Editing a nanobody against the E3 ubiquitin-protein ligase RKP

The target is the E3 ubiquitin-protein ligase RKP of Arabidopsis thaliana: KLHGDLDVSVSQREGISVVHHGVGPPIVGLEEFSICGDIRIVKPPLVLESLALFSSARANACIWKGKWMYEVALETSGIQQLGWATLACPFTDQKGVGDADDSYAFDGRRVSKWNKEAEPYGQSWVAGDVIGCCIDLNCDEIYFYRNGVSLGAAFTGIRKLGPGFGYYPAISLSQGERCELNFGAYPF

The starting nanobody, numbered sequentially rather than by an antibody scheme, is: QVQLQESGGGLVQAGGSLRLSCTTSGFEFKHYAMSWFRQAPGEEREFVGAISWSGGETYYADSVKGRFTISRDNAKNTFYLQMNSLKTEDTAVYYCAADRGLEYYHSDEYDYWGQGTQVTVSS

The two are predicted to dock like this:
Amino acid sequence: KLHGDLDVSVSQREGISVVHHGVGPPIVGLEEFSICGDIRIVKPPLVLESLALFSSARANACIWKGKWMYEVALETSGIQQLGWATLACPFTDQKGVGDADDSYAFDGRRVSKWNKEAEPYGQSWVAGDVIGCCIDLNCDEIYFYRNGVSLGAAFTGIRKLGPGFGYYPAISLSQGERCELNFGAYPF
Amino acid sequence: QVQLQESGGGLVQAGGSLRLSCTTSGFEFKHYAMSWFRQAPGEEREFVGAISWSGGETYYADSVKGRFTISRDNAKNTFYLQMNSLKTEDTAVYYCAADRGLEYYHSDEYDYWGQGTQVTVSS
């Protein structure tokens, strides 16, 4: 179960909406003030498009124990790095999810998993695919699904954080990449 | 600051060899596909060859296949073009280019470009 404590004002700007989130983990959205790069956000549904060469964002809630999953519906099939990162994970115009050791990503364009370095993993993706991004802190694993089918454990023995620290859903997008996020209130 | 700097150009006789280097900084080299292009005076820029981000795939223009070899050294952030059996028609300014998301290597829509190095092949 995620714990989130962020207030986000609702605003309308050029066809893009920012949804106000109350206190509580069942209503999870993006942490918009910490976006690196330039992401266009359209709500509802929650659709992200990178306008910069490389952009990264985190959800506004995290998990430090138990099991959680979110889904990404791909609208484009290029380079995206989907996964999990700590709050402190540095995002820059060159580094995103999976580039530092406290973040983990799957990239189906390059068919690789990323934690500082790349290793082969998973399957190539196409527009229309739904990628499940799962973290299991009971077993210290991160794994991914493609269209409901497990791709196997991507990372084991993942770095544990203490109480009050956790892993956030996090994505990085190359220029022009678009996806729709589903942070469901319950397991999928 | 992103930098791509070509070196190794010069004058060489037909049939000879030359090795170009592209030294890079300011971006995460291991994420990027790298390509060589060339441009002769009065002509459009021409694709020469490319190497994938991992180094696992290479592509070459038909005019250079079998004569040119592309490689990369991610530890040194450097990208190379080995040119053998040079012909006078290989005379051009050679450019390196880098792109993270490009789907078609022959496209000239790369994110970053070097300033070029002159290769001149004399008969």

Every structure and binding outcome described here is computed, not measured.

Step 1, p.His106Ser in CDR3, leaves predicted affinity about the same. Neither histidine nor the smaller serine makes a lasting contact with RKP. Elsewhere, binder Arg100 gains a salt bridge to target Asp99, and binder Leu102 settles against target Ile79 and Arg109, without evident benefit. The starting design remains the parent sequence, the best so far and the one to be edited next.

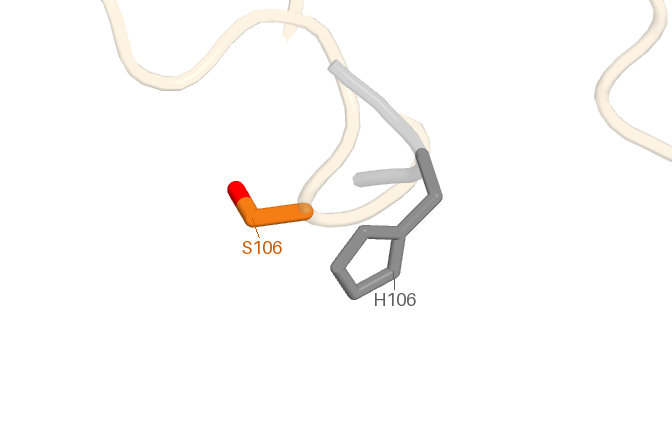
The site of p.His106Ser, with the old binder laid onto the new pose, shows the old side chain in gray and the new in orange, while target residues, blue in close-ups, are too distant to appear. Dashes in these pictures mark polar contacts in a single prediction; a bond that most other predictions lack is treated as absent in the text.

Step 2, p.Glu28Asp/p.Tyr105Thr/p.Ser107Ala, ranks level with the parent sequence and is not kept. In CDR1, Glu28 lies against target Gln94 and Lys95. The shorter Asp28 preserves a backbone hydrogen bond to Gln94 and forms a salt bridge with Lys95, but sits near the negative charge of target Asp99. Binder Lys30 also approaches Lys95, losing its salt bridge to target Glu117 and its hydrogen bond to the backbone of target Lys116. These gains and losses may cancel. The two CDR3 positions have no stable target contact before or after.

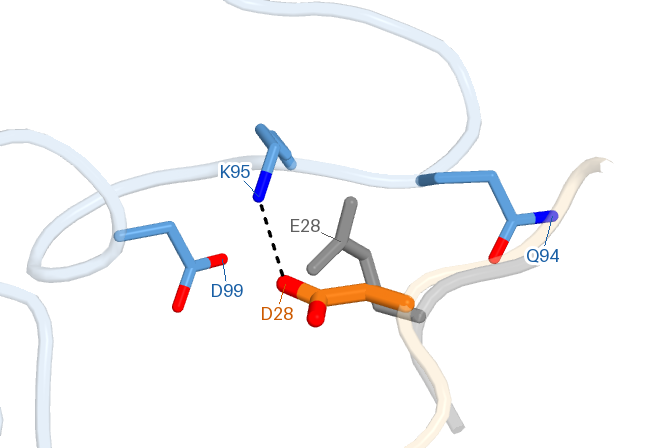
The p.Glu28Asp edit is shown with target Gln94, Lys95 and Asp99.

Step 3, p.Glu28Asp/p.Ser107Pro/p.Asp108Ser, is predicted to diminish binding greatly. The nanobody can no longer be placed reliably, so there are no new contacts to interpret. Of the replaced residues, only Glu28 engages RKP in the parent sequence, but that does not make it the cause. All three edits are dropped.

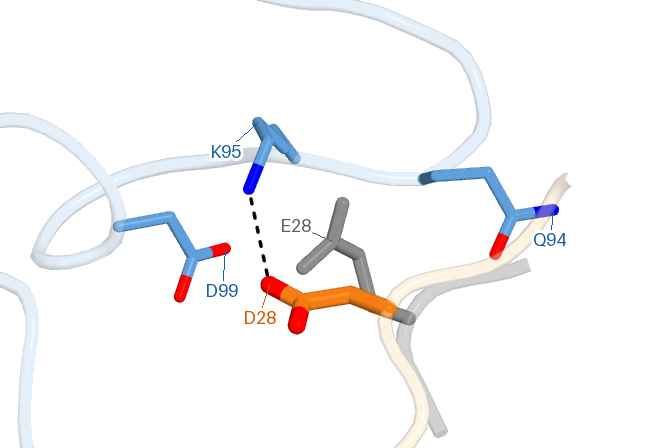
Target Gln94, Lys95 and Asp99 are drawn around p.Glu28Asp.

Step 4 makes p.Ser107Pro alone, and predicted affinity is lower. Neither residue at this CDR3 position holds onto the target. Binder Glu28 gains a salt bridge to target Lys95 and binder Leu102 meets target Arg109, but binder Arg100 loses its hydrogen bond to the backbone of target Gln94. Proline restricts backbone geometry and may shift this version of the loop unfavorably. The parent sequence stands.

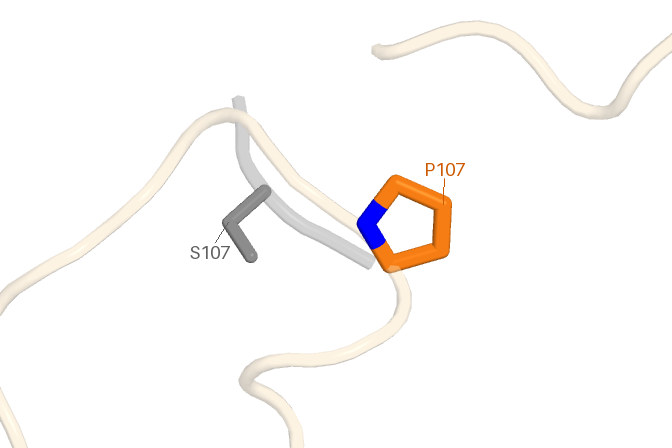
The p.Ser107Pro site is shown with the old binder superimposed on the new pose and no target residue in range.

Step 5, p.Tyr105Thr/p.His106Ser, ranks slightly higher and becomes the parent sequence. Two ring-bearing CDR3 side chains give way to small hydroxyl-bearing ones, none in sustained contact with RKP. Binder Leu102 gains packing against target Arg109, which suggests an indirect effect through the loop. That contact also appears in steps 1 and 4, however, so it cannot explain the gain by itself.

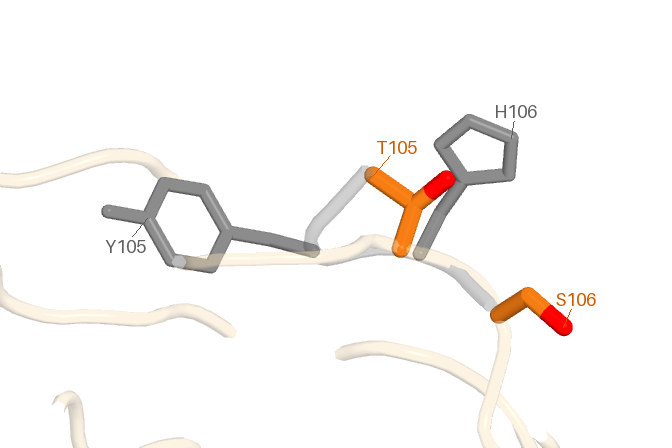
The edits p.Tyr105Thr/p.His106Ser are shown with no target residue near enough to draw.

Step 6, p.Glu28Gln/p.Gly101Trp, is expected to reduce affinity sharply and is discarded. No trustworthy model of the complex emerges. Glutamine removes the binder's negative charge beside target Lys95, while tryptophan puts a large ring where CDR3 Gly101 only grazes target Ile79 and Arg110. Crowding is a plausible cause, although the two edits cannot be separated.

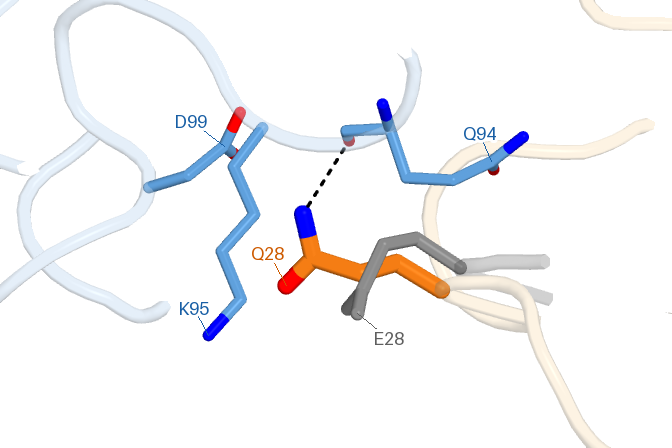
The p.Glu28Gln edit appears beside target Gln94, Lys95 and Asp99.

Step 7 applies p.Glu28Asp/p.Ser107Pro/p.Asp108Ser to the current parent sequence, and predicted affinity is slightly higher. The edits are carried forward. Like Glu28, binder Asp28 hydrogen-bonds through its backbone to target Gln94, and it adds a salt bridge to target Lys95 while approaching the like-charged target Asp99. Binder Lys30 moves near Lys95 and loses its salt bridge to target Glu117. Binder positions 107 and 108 still make no lasting contact.

These same edits rank far lower in step 3, where the binder lacks Thr105 and Ser106. The contacts do not explain the reversal, but perhaps the smaller neighbors let CDR3 accommodate proline. The effect of a set of edits can depend on the sequence that receives it.

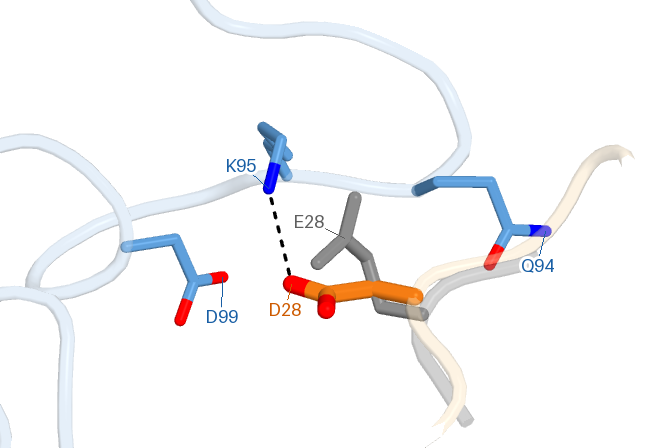
Binder position 28, edited by p.Glu28Asp, is drawn with target Gln94, Lys95 and Asp99.

Step 8, p.Gly101Asp/p.Leu102Tyr in CDR3, ranks lower and is not retained. Gly101 brushes target Ile79 and Arg110, whereas Asp101 brushes only Ile79. Leu102 rests on target Ile79 and Arg109, whereas Tyr102 leaves Ile79, keeping Arg109 and adding a hydrogen bond to it. Binder Tyr112 gains a hydrogen bond to target Gln94, but binder Arg100 loses the salt bridge to target Asp99 that it makes in the parent sequence. The new hydrogen bonds apparently do not repay the lost packing and charge pairing.

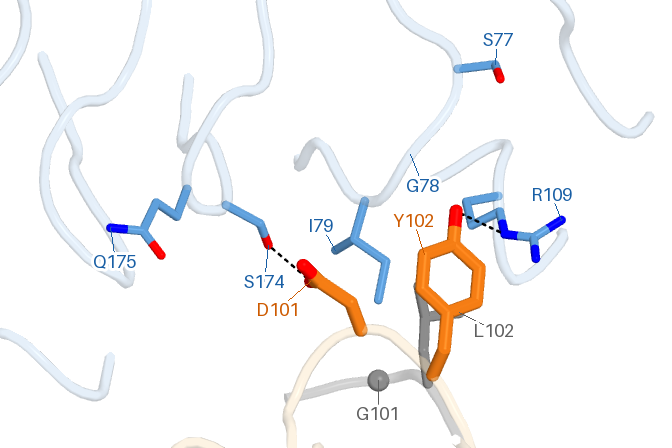
With the old binder laid onto the new pose, p.Gly101Asp/p.Leu102Tyr is shown among target residues including Ile79, Arg109, Ser174 and Gln175.

Step 9, p.Leu102Trp, is predicted to diminish binding, so leucine stays. Tryptophan still lies against target Arg109 but gives up target Ile79. Because this edit comes alone, the decline belongs to binder position 102. A compact aliphatic side chain probably fits against the isoleucine and arginine better than a broad, rigid ring does.

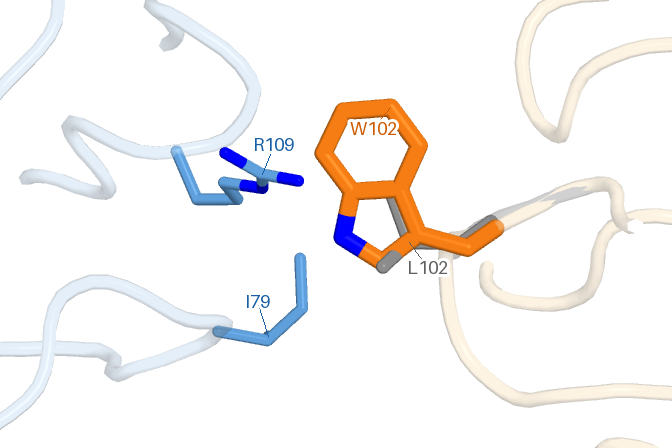
The p.Leu102Trp edit is shown with target Ile79 and Arg109.

Step 10, p.Met34Phe/p.Tyr59Asp/p.Glu103Arg, is expected to enhance affinity and gives the new parent sequence. The edits fall in CDR1, CDR2 and CDR3 respectively, and none of the old or new residues contacts RKP consistently. Packing against target Gln94 passes from binder Phe27 to binder Asp28, hinting at a small rearrangement of CDR1. Altered internal packing or surface charge could be responsible, but no single edit can take the credit.

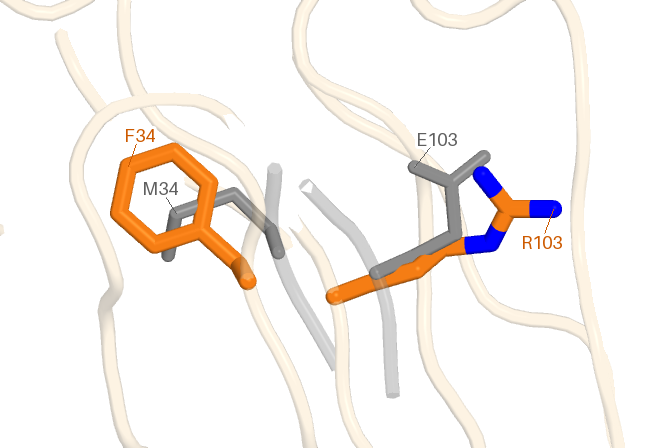
The edits p.Met34Phe/p.Glu103Arg are drawn without target residues, none being close enough.

With step 11, p.Gly26His/p.Gly101Trp, predicted affinity is far lower, and both glycines are kept. In the parent sequence, CDR1 Gly26 lightly meets target Gln94, and CDR3 Gly101 skims target Ile79 and Arg110. The edited nanobody has no dependable binding position. Trp101 is shared with step 6, strengthening the suspicion that this site lacks room for bulk, although neither step tests it alone.

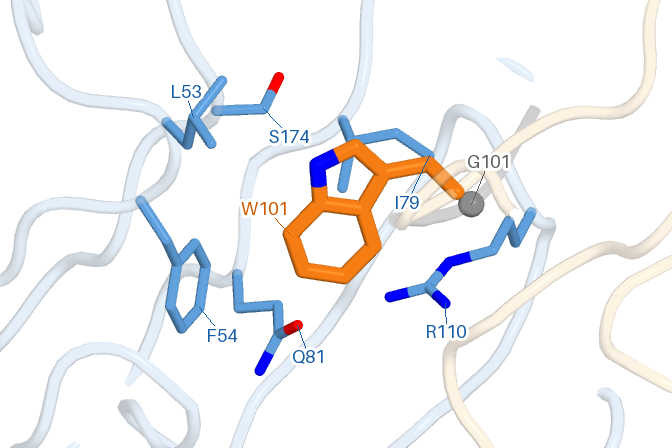
The p.Gly101Trp edit is shown among target Leu53, Phe54, Ile79, Gln81, Arg110 and Ser174.

Step 12, p.Arg103Tyr/p.Ser108Asp/p.Glu109Arg, makes little difference to predicted affinity, and the parent sequence is unchanged. These binder CDR3 positions have no persistent target partner before or after, which may be why they tolerate this reshuffling of charges.

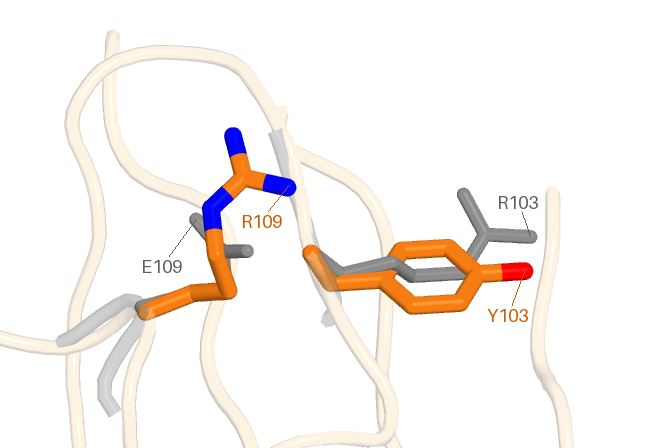
The binder edits p.Arg103Tyr/p.Glu109Arg appear with no target residue in drawing range.

Step 13, p.His31Phe/p.Trp53Gln, ranks far lower and is set aside. In CDR1, His31 hydrogen-bonds to target Asp99 and Arg110 and lies against Asp99 and target Trp114. In CDR2, Trp53 covers target Arg110, Trp114 and Ala118. Phenylalanine lacks histidine's hydrogen-bonding nitrogens, and glutamine lacks tryptophan's broad aromatic face. Either loss could matter, but the new complex is too uncertain to show which.

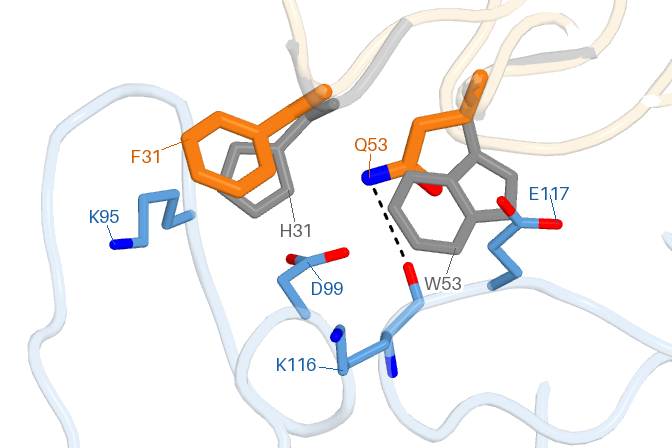
The old binder is overlaid on the new pose to show p.His31Phe/p.Trp53Gln with target Lys95, Asp99, Lys116 and Glu117.

Step 14, p.Leu102Ile/p.Arg103Tyr in CDR3, ranks about the same and is not adopted. Ile102 keeps leucine's packing against target Arg109 but not target Ile79, and binder position 103 remains without a regular partner. Losing Ile79 is therefore not always costly, and aromatic bulk may better account for steps 8 and 9.

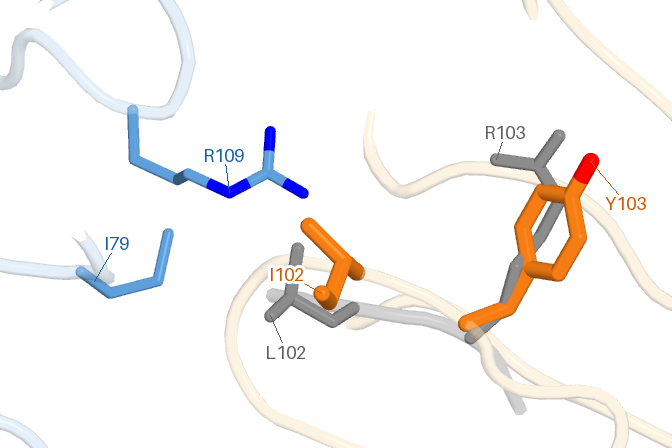
The edits p.Leu102Ile/p.Arg103Tyr are shown with target Ile79 and Arg109.

The best design overall comes from step 10, combines the edits of steps 5, 7 and 10, and ranks far higher than the start: QVQLQESGGGLVQAGGSLRLSCTTSGFDFKHYAFSWFRQAPGEEREFVGAISWSGGETDYADSVKGRFTISRDNAKNTFYLQMNSLKTEDTAVYYCAADRGLRYTSPSEYDYWGQGTQVTVSS

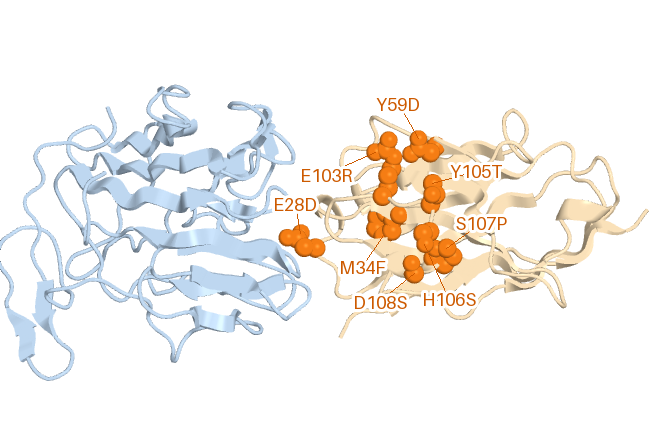
The whole final complex has the target in pale blue and the binder in pale orange, with side chains that differ from the start as orange spheres.

The predictions favor an interface carried by CDR1, Trp53 and parts of CDR3. At target Asp99, Arg110 and Trp114, they favor the binder's hydrogen-bonding His31 and large aromatic Trp53, tested only as a pair. Around target Gln94 and Lys95, the best model places an acidic residue at binder position 28, with binder Tyr32 and Val2 also meeting Gln94 and binder Lys30 lying along target Trp114 and Glu117. In CDR3, the long, positive Arg100 pairs with target Asp99 and reaches target Phe54, Gln81 and the Gln94 backbone, while binder Asp111 and Tyr112 rest against target Leu53.

The predictions also favor keeping glycine at binder position 101 and a medium-sized aliphatic residue at 102. They disfavor aromatic rings at 102, the combinations that put tryptophan or aspartate at 101, and replacing His31 and Trp53 together. The computed gains come from groups of edits lying mostly outside the contact surface, so the favored approach is to preserve the central contacts and vary their surroundings, judging edits such as p.Ser107Pro together with their neighbors.